# Editing a nanobody against a DUF309 protein

The target was a DUF309 domain-containing protein from Cyanophyceae: MLPDHLSSDDWPPAFWLGVEQFNQQEFYACHDTLEAIWLEAADPQRTFYQGILQIAVALYHLSNHNWQGAVTLLGEGLHRLSHYPNDYANLDLDRFREDCYTLLQALQPLGPDTLAGWLPQWQATHPLPRLVTASPGQPC

The binder began as this nanobody: QVQLQESGGGLVQPGGSLRLSCAASGDISSINRMGWYRQSPGKQRELVATIKSDGSTKHVYSVKGRFTISRENAKNAWYLQMNSLKPEDTGVYYCHAASLIGSESWGQGTQVTVSS

In silico complex, binder last:
Amino acid sequence: MLPDHLSSDDWPPAFWLGVEQFNQQEFYACHDTLEAIWLEAADPQRTFYQGILQIAVALYHLSNHNWQGAVTLLGEGLHRLSHYPNDYANLDLDRFREDCYTLLQALQPLGPDTLAGWLPQWQATHPLPRLVTASPGQPC
Amino acid sequence: QVQLQESGGGLVQPGGSLRLSCAASGDISSINRMGWYRQSPGKQRELVATIKSDGSTKHVYSVKGRFTISRENAKNAWYLQMNSLKPEDTGVYYCHAASLIGSESWGQGTQVTVSS
Repeated sequence: MLPDHLSSDDWPPAFWLGVEQFNQQEFYACHDTLEAIWLEAADPQRTFYQGILQIAVALYHLSNHNWQGAVTLLGEGLHRLSHYPNDYANLDLDRFREDCYTLLQALQPLGPDTLAGWLPQWQATHPLPRLVTASPGQPC
Repeated sequence: QVQLQESGGGLVQPGGSLRLSCAASGDISSINRMGWYRQSPGKQRELVATIKSDGSTKHVYSVKGRFTISRENAKNAWYLQMNSLKPEDTGVYYCHAASLIGSESWGQGTQVTVSS
């Protein structure tokens, strides 16, 4: 298995910067980084970048207590990511989508007036979704 | 929602010029980035040039020095001036608009054909 041969050559360095920014909760910076590569990308990578940057903006809205923006963009980003393999880009995308979906389901019944009080309680037991590398697989 | 309408495509000889125009309507206040893409038969759509609301531009390498994107804020329009056209520039050219939240809109396309 040669993951650095596939991952580093197949993905621009800015993608990995975007992943790092996402995981550091620098969501607006993540959006800007991924938008730049999204503009020139062809599918299937193009729609993948769009899905990730939409979830980044959703989490930006969440942190600013914009309930409608968080719910809308989280749903749109999840829909775009639903078409990709569980280990796309050598990421544990299955875990990421599951964490995003769990968050979305918890957000949907709240409405705009309850988000600010709810969010700290939720985050005490539910860390924000992260883009972590897929576990190295057994040799196929 | 943003609607985009292209015009200015056509048939031109190698070395010739064309100017594409895009007019935007609808929720135009959401637009942060405007652009042009093209698609040759059997290929995926590719970026040609883009311009942000702050006026900064980007042109892909294959068209740099030959194509120029510009905008006209008063008309909610942007343009692609295409000079020194080559047969490999042949394709359907799509107007593109994007918002900061990652949404995008496309025109229906205008054909550009460069042949002798």

The site was mostly helical. Target W38 and L39 offered nonpolar surface among the charged E35, E40 and R46, and the binder's CDR3 loop also reached target H31, Q50 and L73. Numbering is sequential along each chain and follows no antibody scheme.

All structures and outcomes here were computed, and none was checked by experiment. Each variant was compared with the parent, the best design up to that point.

## CDR3 beside target W38 and R46

The first edit was H to D at position 96, where the binder's histidine only grazed target W38 and R46. It made the binder far less sticky in the prediction. No reliable pose emerged, so the contacts could not explain the loss.

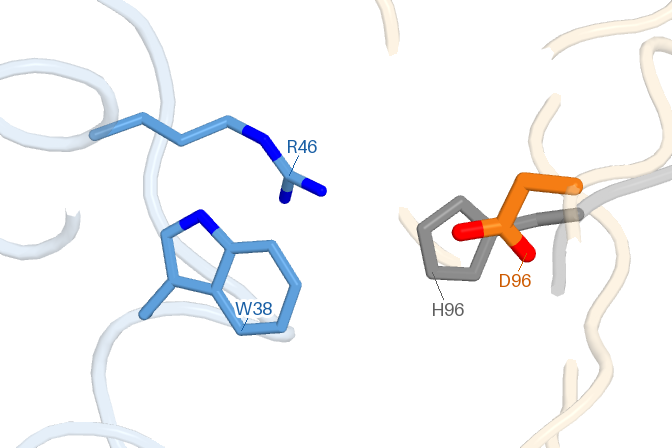
H to D at position 96 near target W38 and R46, with the old side chain gray, the new one orange and target residues blue. Throughout, dashed lines are the polar contacts of just the one model drawn; a bond that most other predictions lack is treated as absent in the text.

H to Y at position 96 put a larger ring beside the same target residues. This variant was expected to bind more weakly than the parent. Its placement was uncertain, though crowding may have contributed.

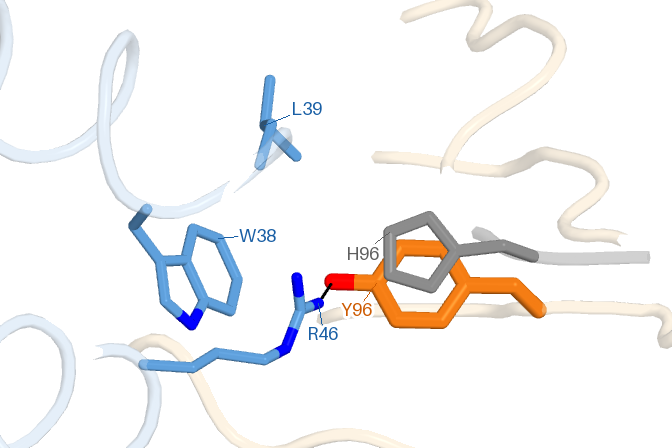
H to Y at position 96, with target W38, L39 and R46.

H to L at position 96 made that lightly touching side chain nonpolar. Predicted affinity decreased, again without a dependable pose. Since acidic, aromatic and aliphatic replacements all lost ground, histidine may have helped shape the base of the loop.

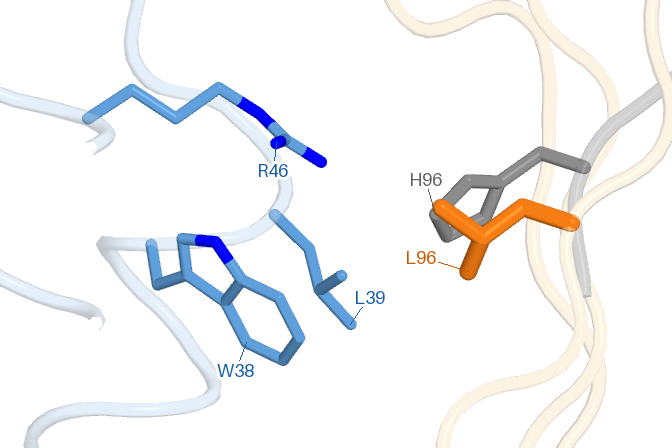
H to L at position 96, with target W38, L39 and R46.

E to Y at position 104 replaced a glutamate that lay against target W38 and formed a salt bridge with target R46. Computed affinity turned out much lower. The new contacts were unclear, but a neutral ring could not have preserved the charge pair.

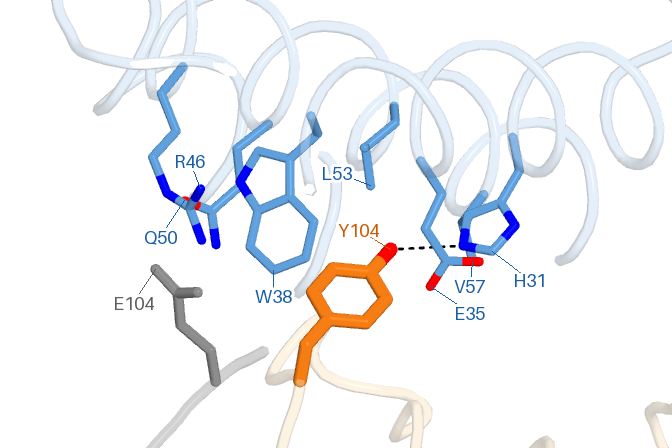
E to Y at position 104, with target residues including W38, R46 and Q50.

E to N at position 104 offered target R46 a shorter, neutral amide. This left the modelled binder much less sticky, with no settled pose. Polarity alone was apparently not enough.

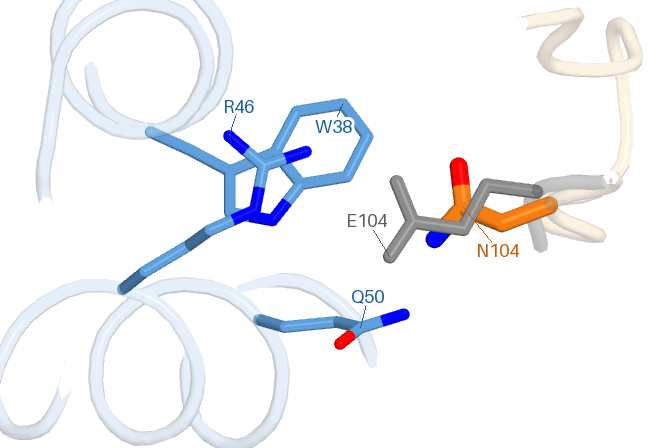
E to N at position 104, laid onto the parent's pose, with target W38, R46 and Q50.

E to K at position 104 reversed the charge facing target R46. The variant was predicted to bind far more weakly. It could not be placed reliably, and repulsion between lysine and arginine was a plausible cause.

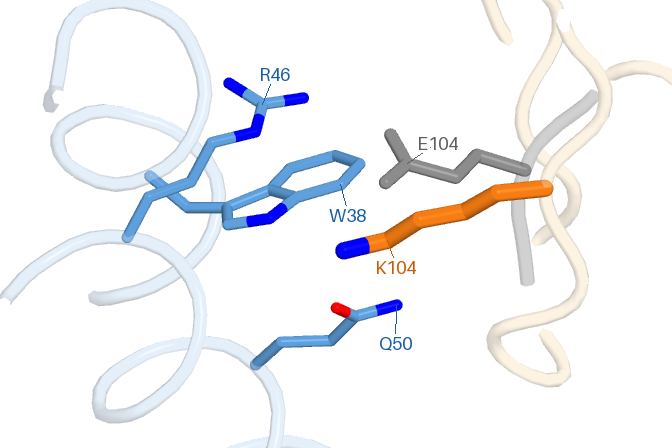
E to K at position 104, laid onto the parent's pose, with target W38, R46 and Q50.

A to L at position 98 enlarged a side chain that rested on target W38. Predicted affinity fell sharply. No clear pose resulted; alanine may have filled a space too tight for leucine.

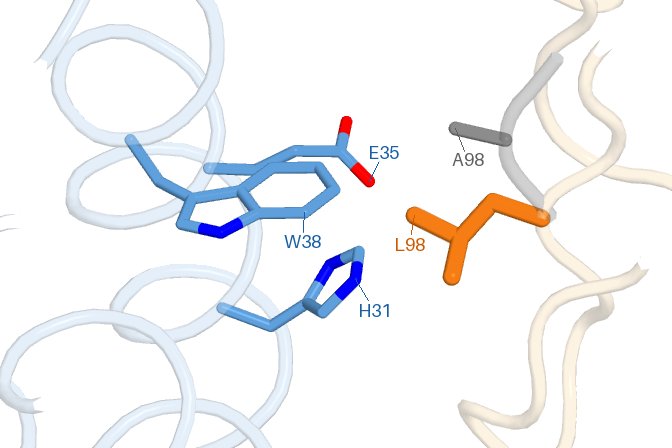
A to L at position 98, with target H31, E35 and W38.

E to D at position 104 shortened the acid paired with target R46 by one carbon. Computed affinity came out lower, and the pose was uncertain. The loss was milder than for the preceding edits at this position, suggesting that charge and reach both mattered.

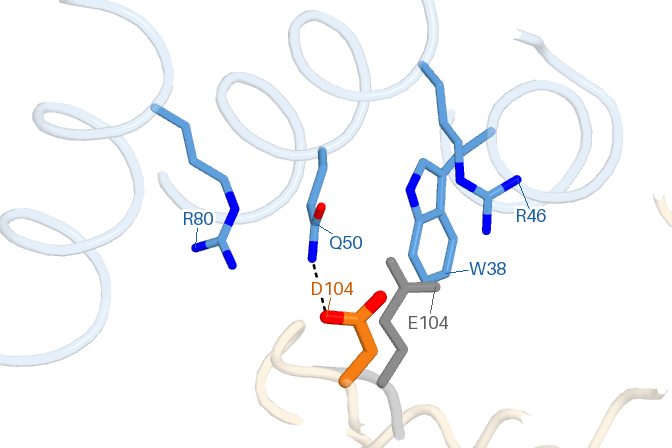
E to D at position 104, with target W38, R46, Q50 and R80.

## The charged residues around target L39

R to E at position 33, in CDR1, replaced an arginine that formed a salt bridge with target E35 and leaned on target L39. The binder became far less sticky in the prediction. No trustworthy pose was found, but the new acid probably repelled target E35.

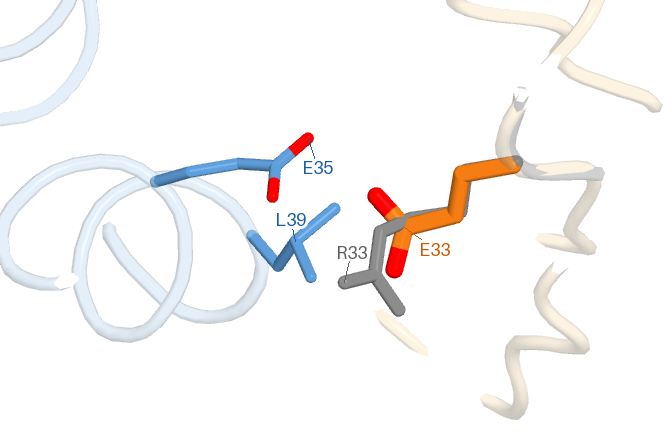
R to E at position 33, laid onto the parent's pose, with target E35 and L39.

R to F at position 33 presented a nonpolar ring to those same target residues. Much weaker binding was predicted, with no well-defined pose. Phenylalanine cannot donate a side-chain hydrogen bond, which may have left target E35 without a partner.

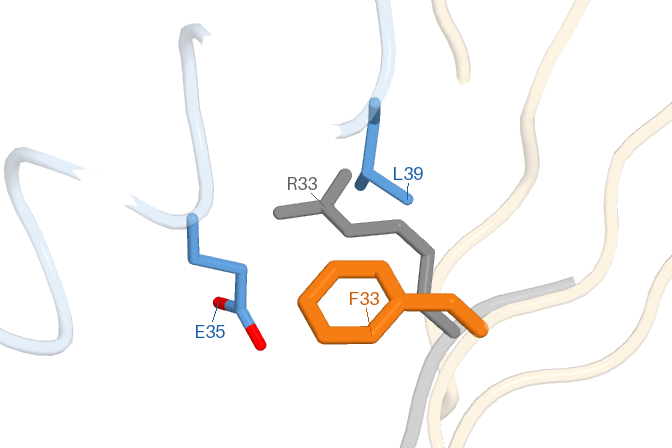
R to F at position 33, with target E35 and L39.

E to A at position 104 removed most of the side chain that met target W38 and R46. Modelled affinity dropped steeply. The pose was unresolved, but alanine presumably gave up both the packing and the salt bridge.

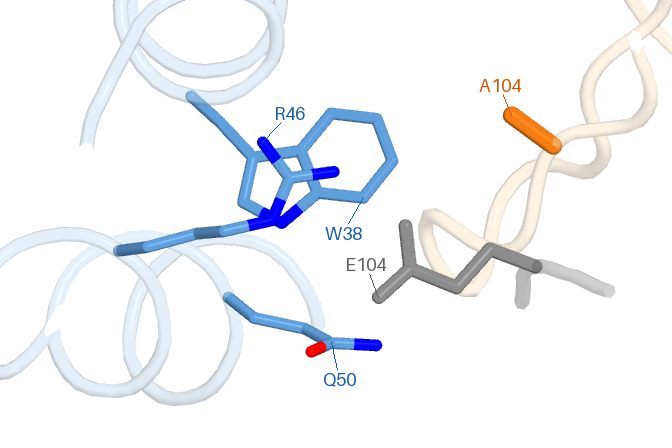
E to A at position 104, with target W38, R46 and Q50.

K to N at position 58, in CDR2, exchanged a lysine that formed a salt bridge with target E40. Predicted affinity was lower, so the starting design remained the parent. The contacts were uncertain, but a short, neutral amide probably could not replace that attraction.

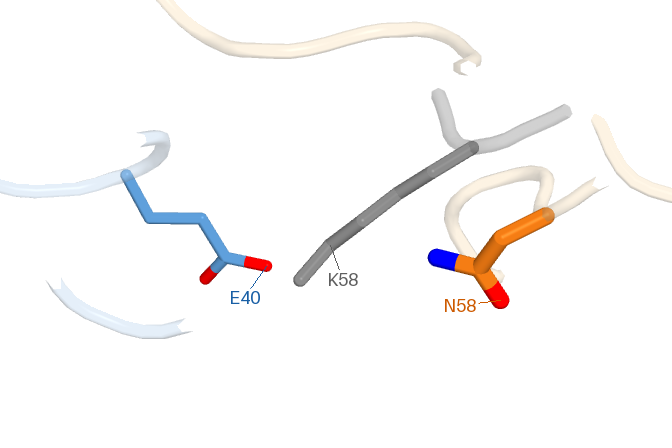
K to N at position 58, with target E40.

## Across the site, from target E76 to E35

S to R at position 103 changed a CDR3 serine that had no lasting contact with the target. The edit made the modelled binder stickier and was carried forward. Binder R103 formed a salt bridge with target E76, its length and charge apparently bringing an unused acid within reach.

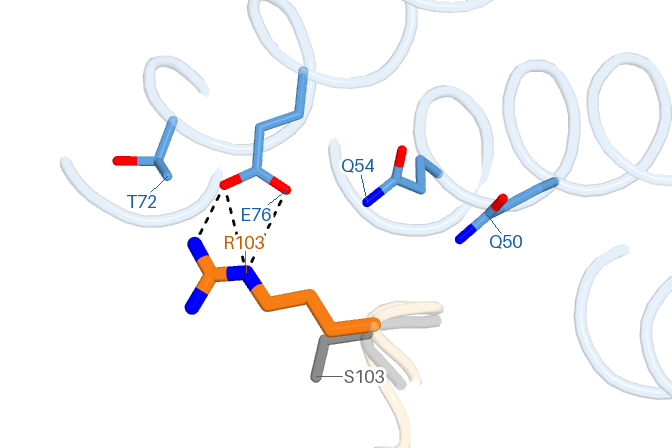
S to R at position 103, with target Q50, Q54, T72 and E76.

On this new parent, E to D at position 104 again shortened the side chain touching target W38 and R46. The variant was expected to bind more weakly and was set aside. Aspartate stayed against target W38 and hydrogen-bonded to target Q50, but lost the salt bridge. Binder Y37, Q44 and H96 gained packing against target R46, A42 and W38, respectively, which seemingly did not compensate.

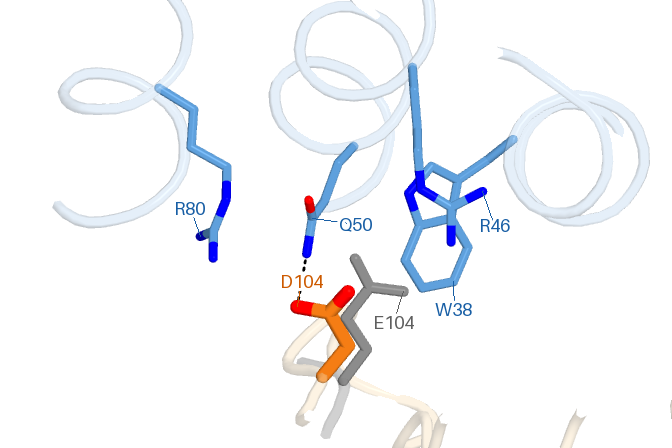
E to D at position 104, with target W38, R46, Q50 and R80.

R to W at position 33 swapped the arginine beside target E35 and L39 for an indole ring. Predicted affinity was roughly maintained, and the parent kept its arginine. Tryptophan hydrogen-bonded to target E35 and lay against both residues. Its ring NH, which phenylalanine lacks, suggested that a hydrogen-bond donor could stand in for the charge, although the two rings were tried on different parents.

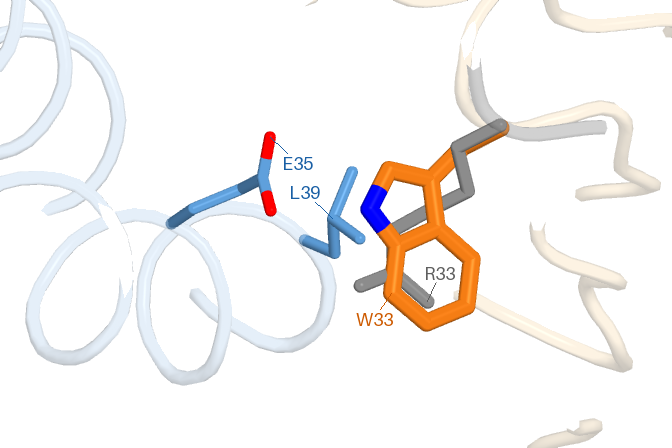
R to W at position 33, with target E35 and L39.

## CDR3 along target Q50 and H31

G to A at position 102 added a methyl group to a residue whose backbone hydrogen-bonded to target Q50. Computed affinity turned out higher, and this variant became the parent. Alanine kept the bond and nestled against target W38 and Q50, while binder L100 gained packing with target H31, and binder I101 with target V57. The methyl probably filled a small gap and may also have steadied the loop, since alanine is less flexible than glycine.

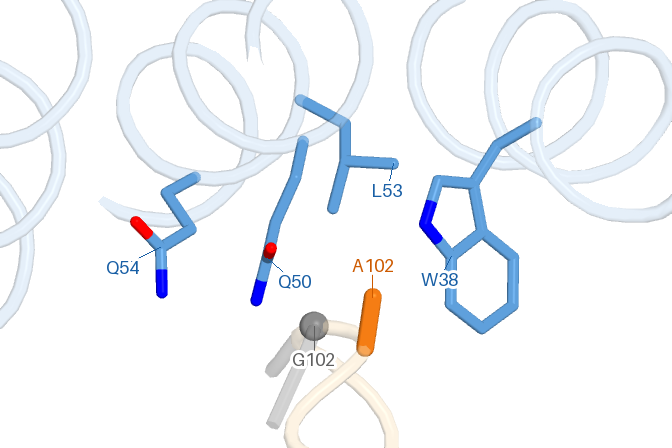
G to A at position 102, with target W38, Q50, L53 and Q54.

L to F at position 100 replaced a leucine that touched target H31 and hydrogen-bonded to it through the backbone. This rendered the binder stickier in the prediction, and the edit was kept. Phenylalanine preserved those contacts and also reached target Y28 and V57. Its broad, flat ring likely covered this aromatic and nonpolar patch more fully.

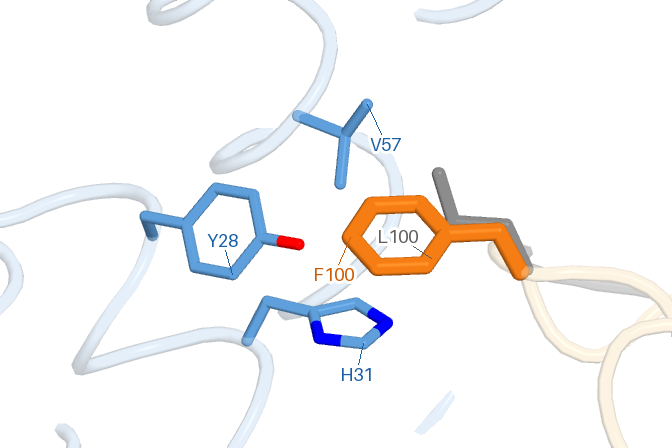
L to F at position 100, with target Y28, H31 and V57.

## The interface as a whole

The best design combined S to R at position 103, G to A at position 102 and L to F at position 100. It was predicted to bind far better than the starting nanobody, with a confidently modelled interface.

Its sequence was: QVQLQESGGGLVQPGGSLRLSCAASGDISSINRMGWYRQSPGKQRELVATIKSDGSTKHVYSVKGRFTISRENAKNAWYLQMNSLKPEDTGVYYCHAASFIARESWGQGTQVTVSS

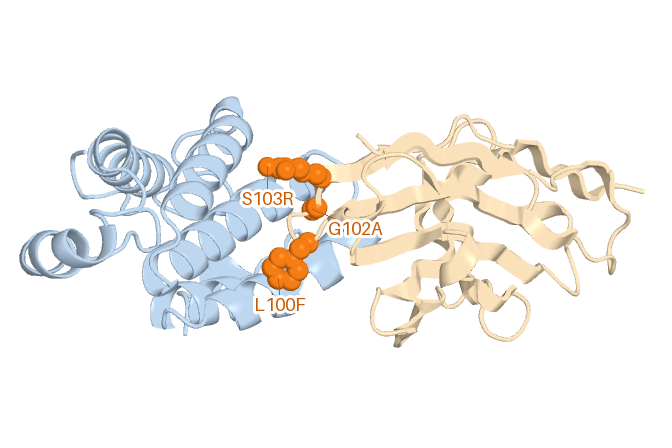
The final complex, with the target pale blue, the binder pale orange and the edited side chains as orange spheres.

The predictions favored a binder that packed around target W38 and complemented the surrounding charges. That meant a full-length glutamate at position 104 for target R46, lysine at 58 for target E40 and arginine at 103 for target E76. Position 33 did best with a large hydrogen-bond donor, arginine or tryptophan, facing target E35. Packing called for alanine at 98 and 102 against target W38, and an aromatic ring at 100 against target Y28, H31 and V57. Binder Y37, L47 and I101 also carried contacts but were never varied.

The predictions disfavored shortening, neutralizing or reversing the acid at 104, placing glutamate or phenylalanine at 33, trading the charge at 58 for an amide, and adding leucine's bulk at 98. They also favored leaving binder H96 alone, however lightly it touched the target.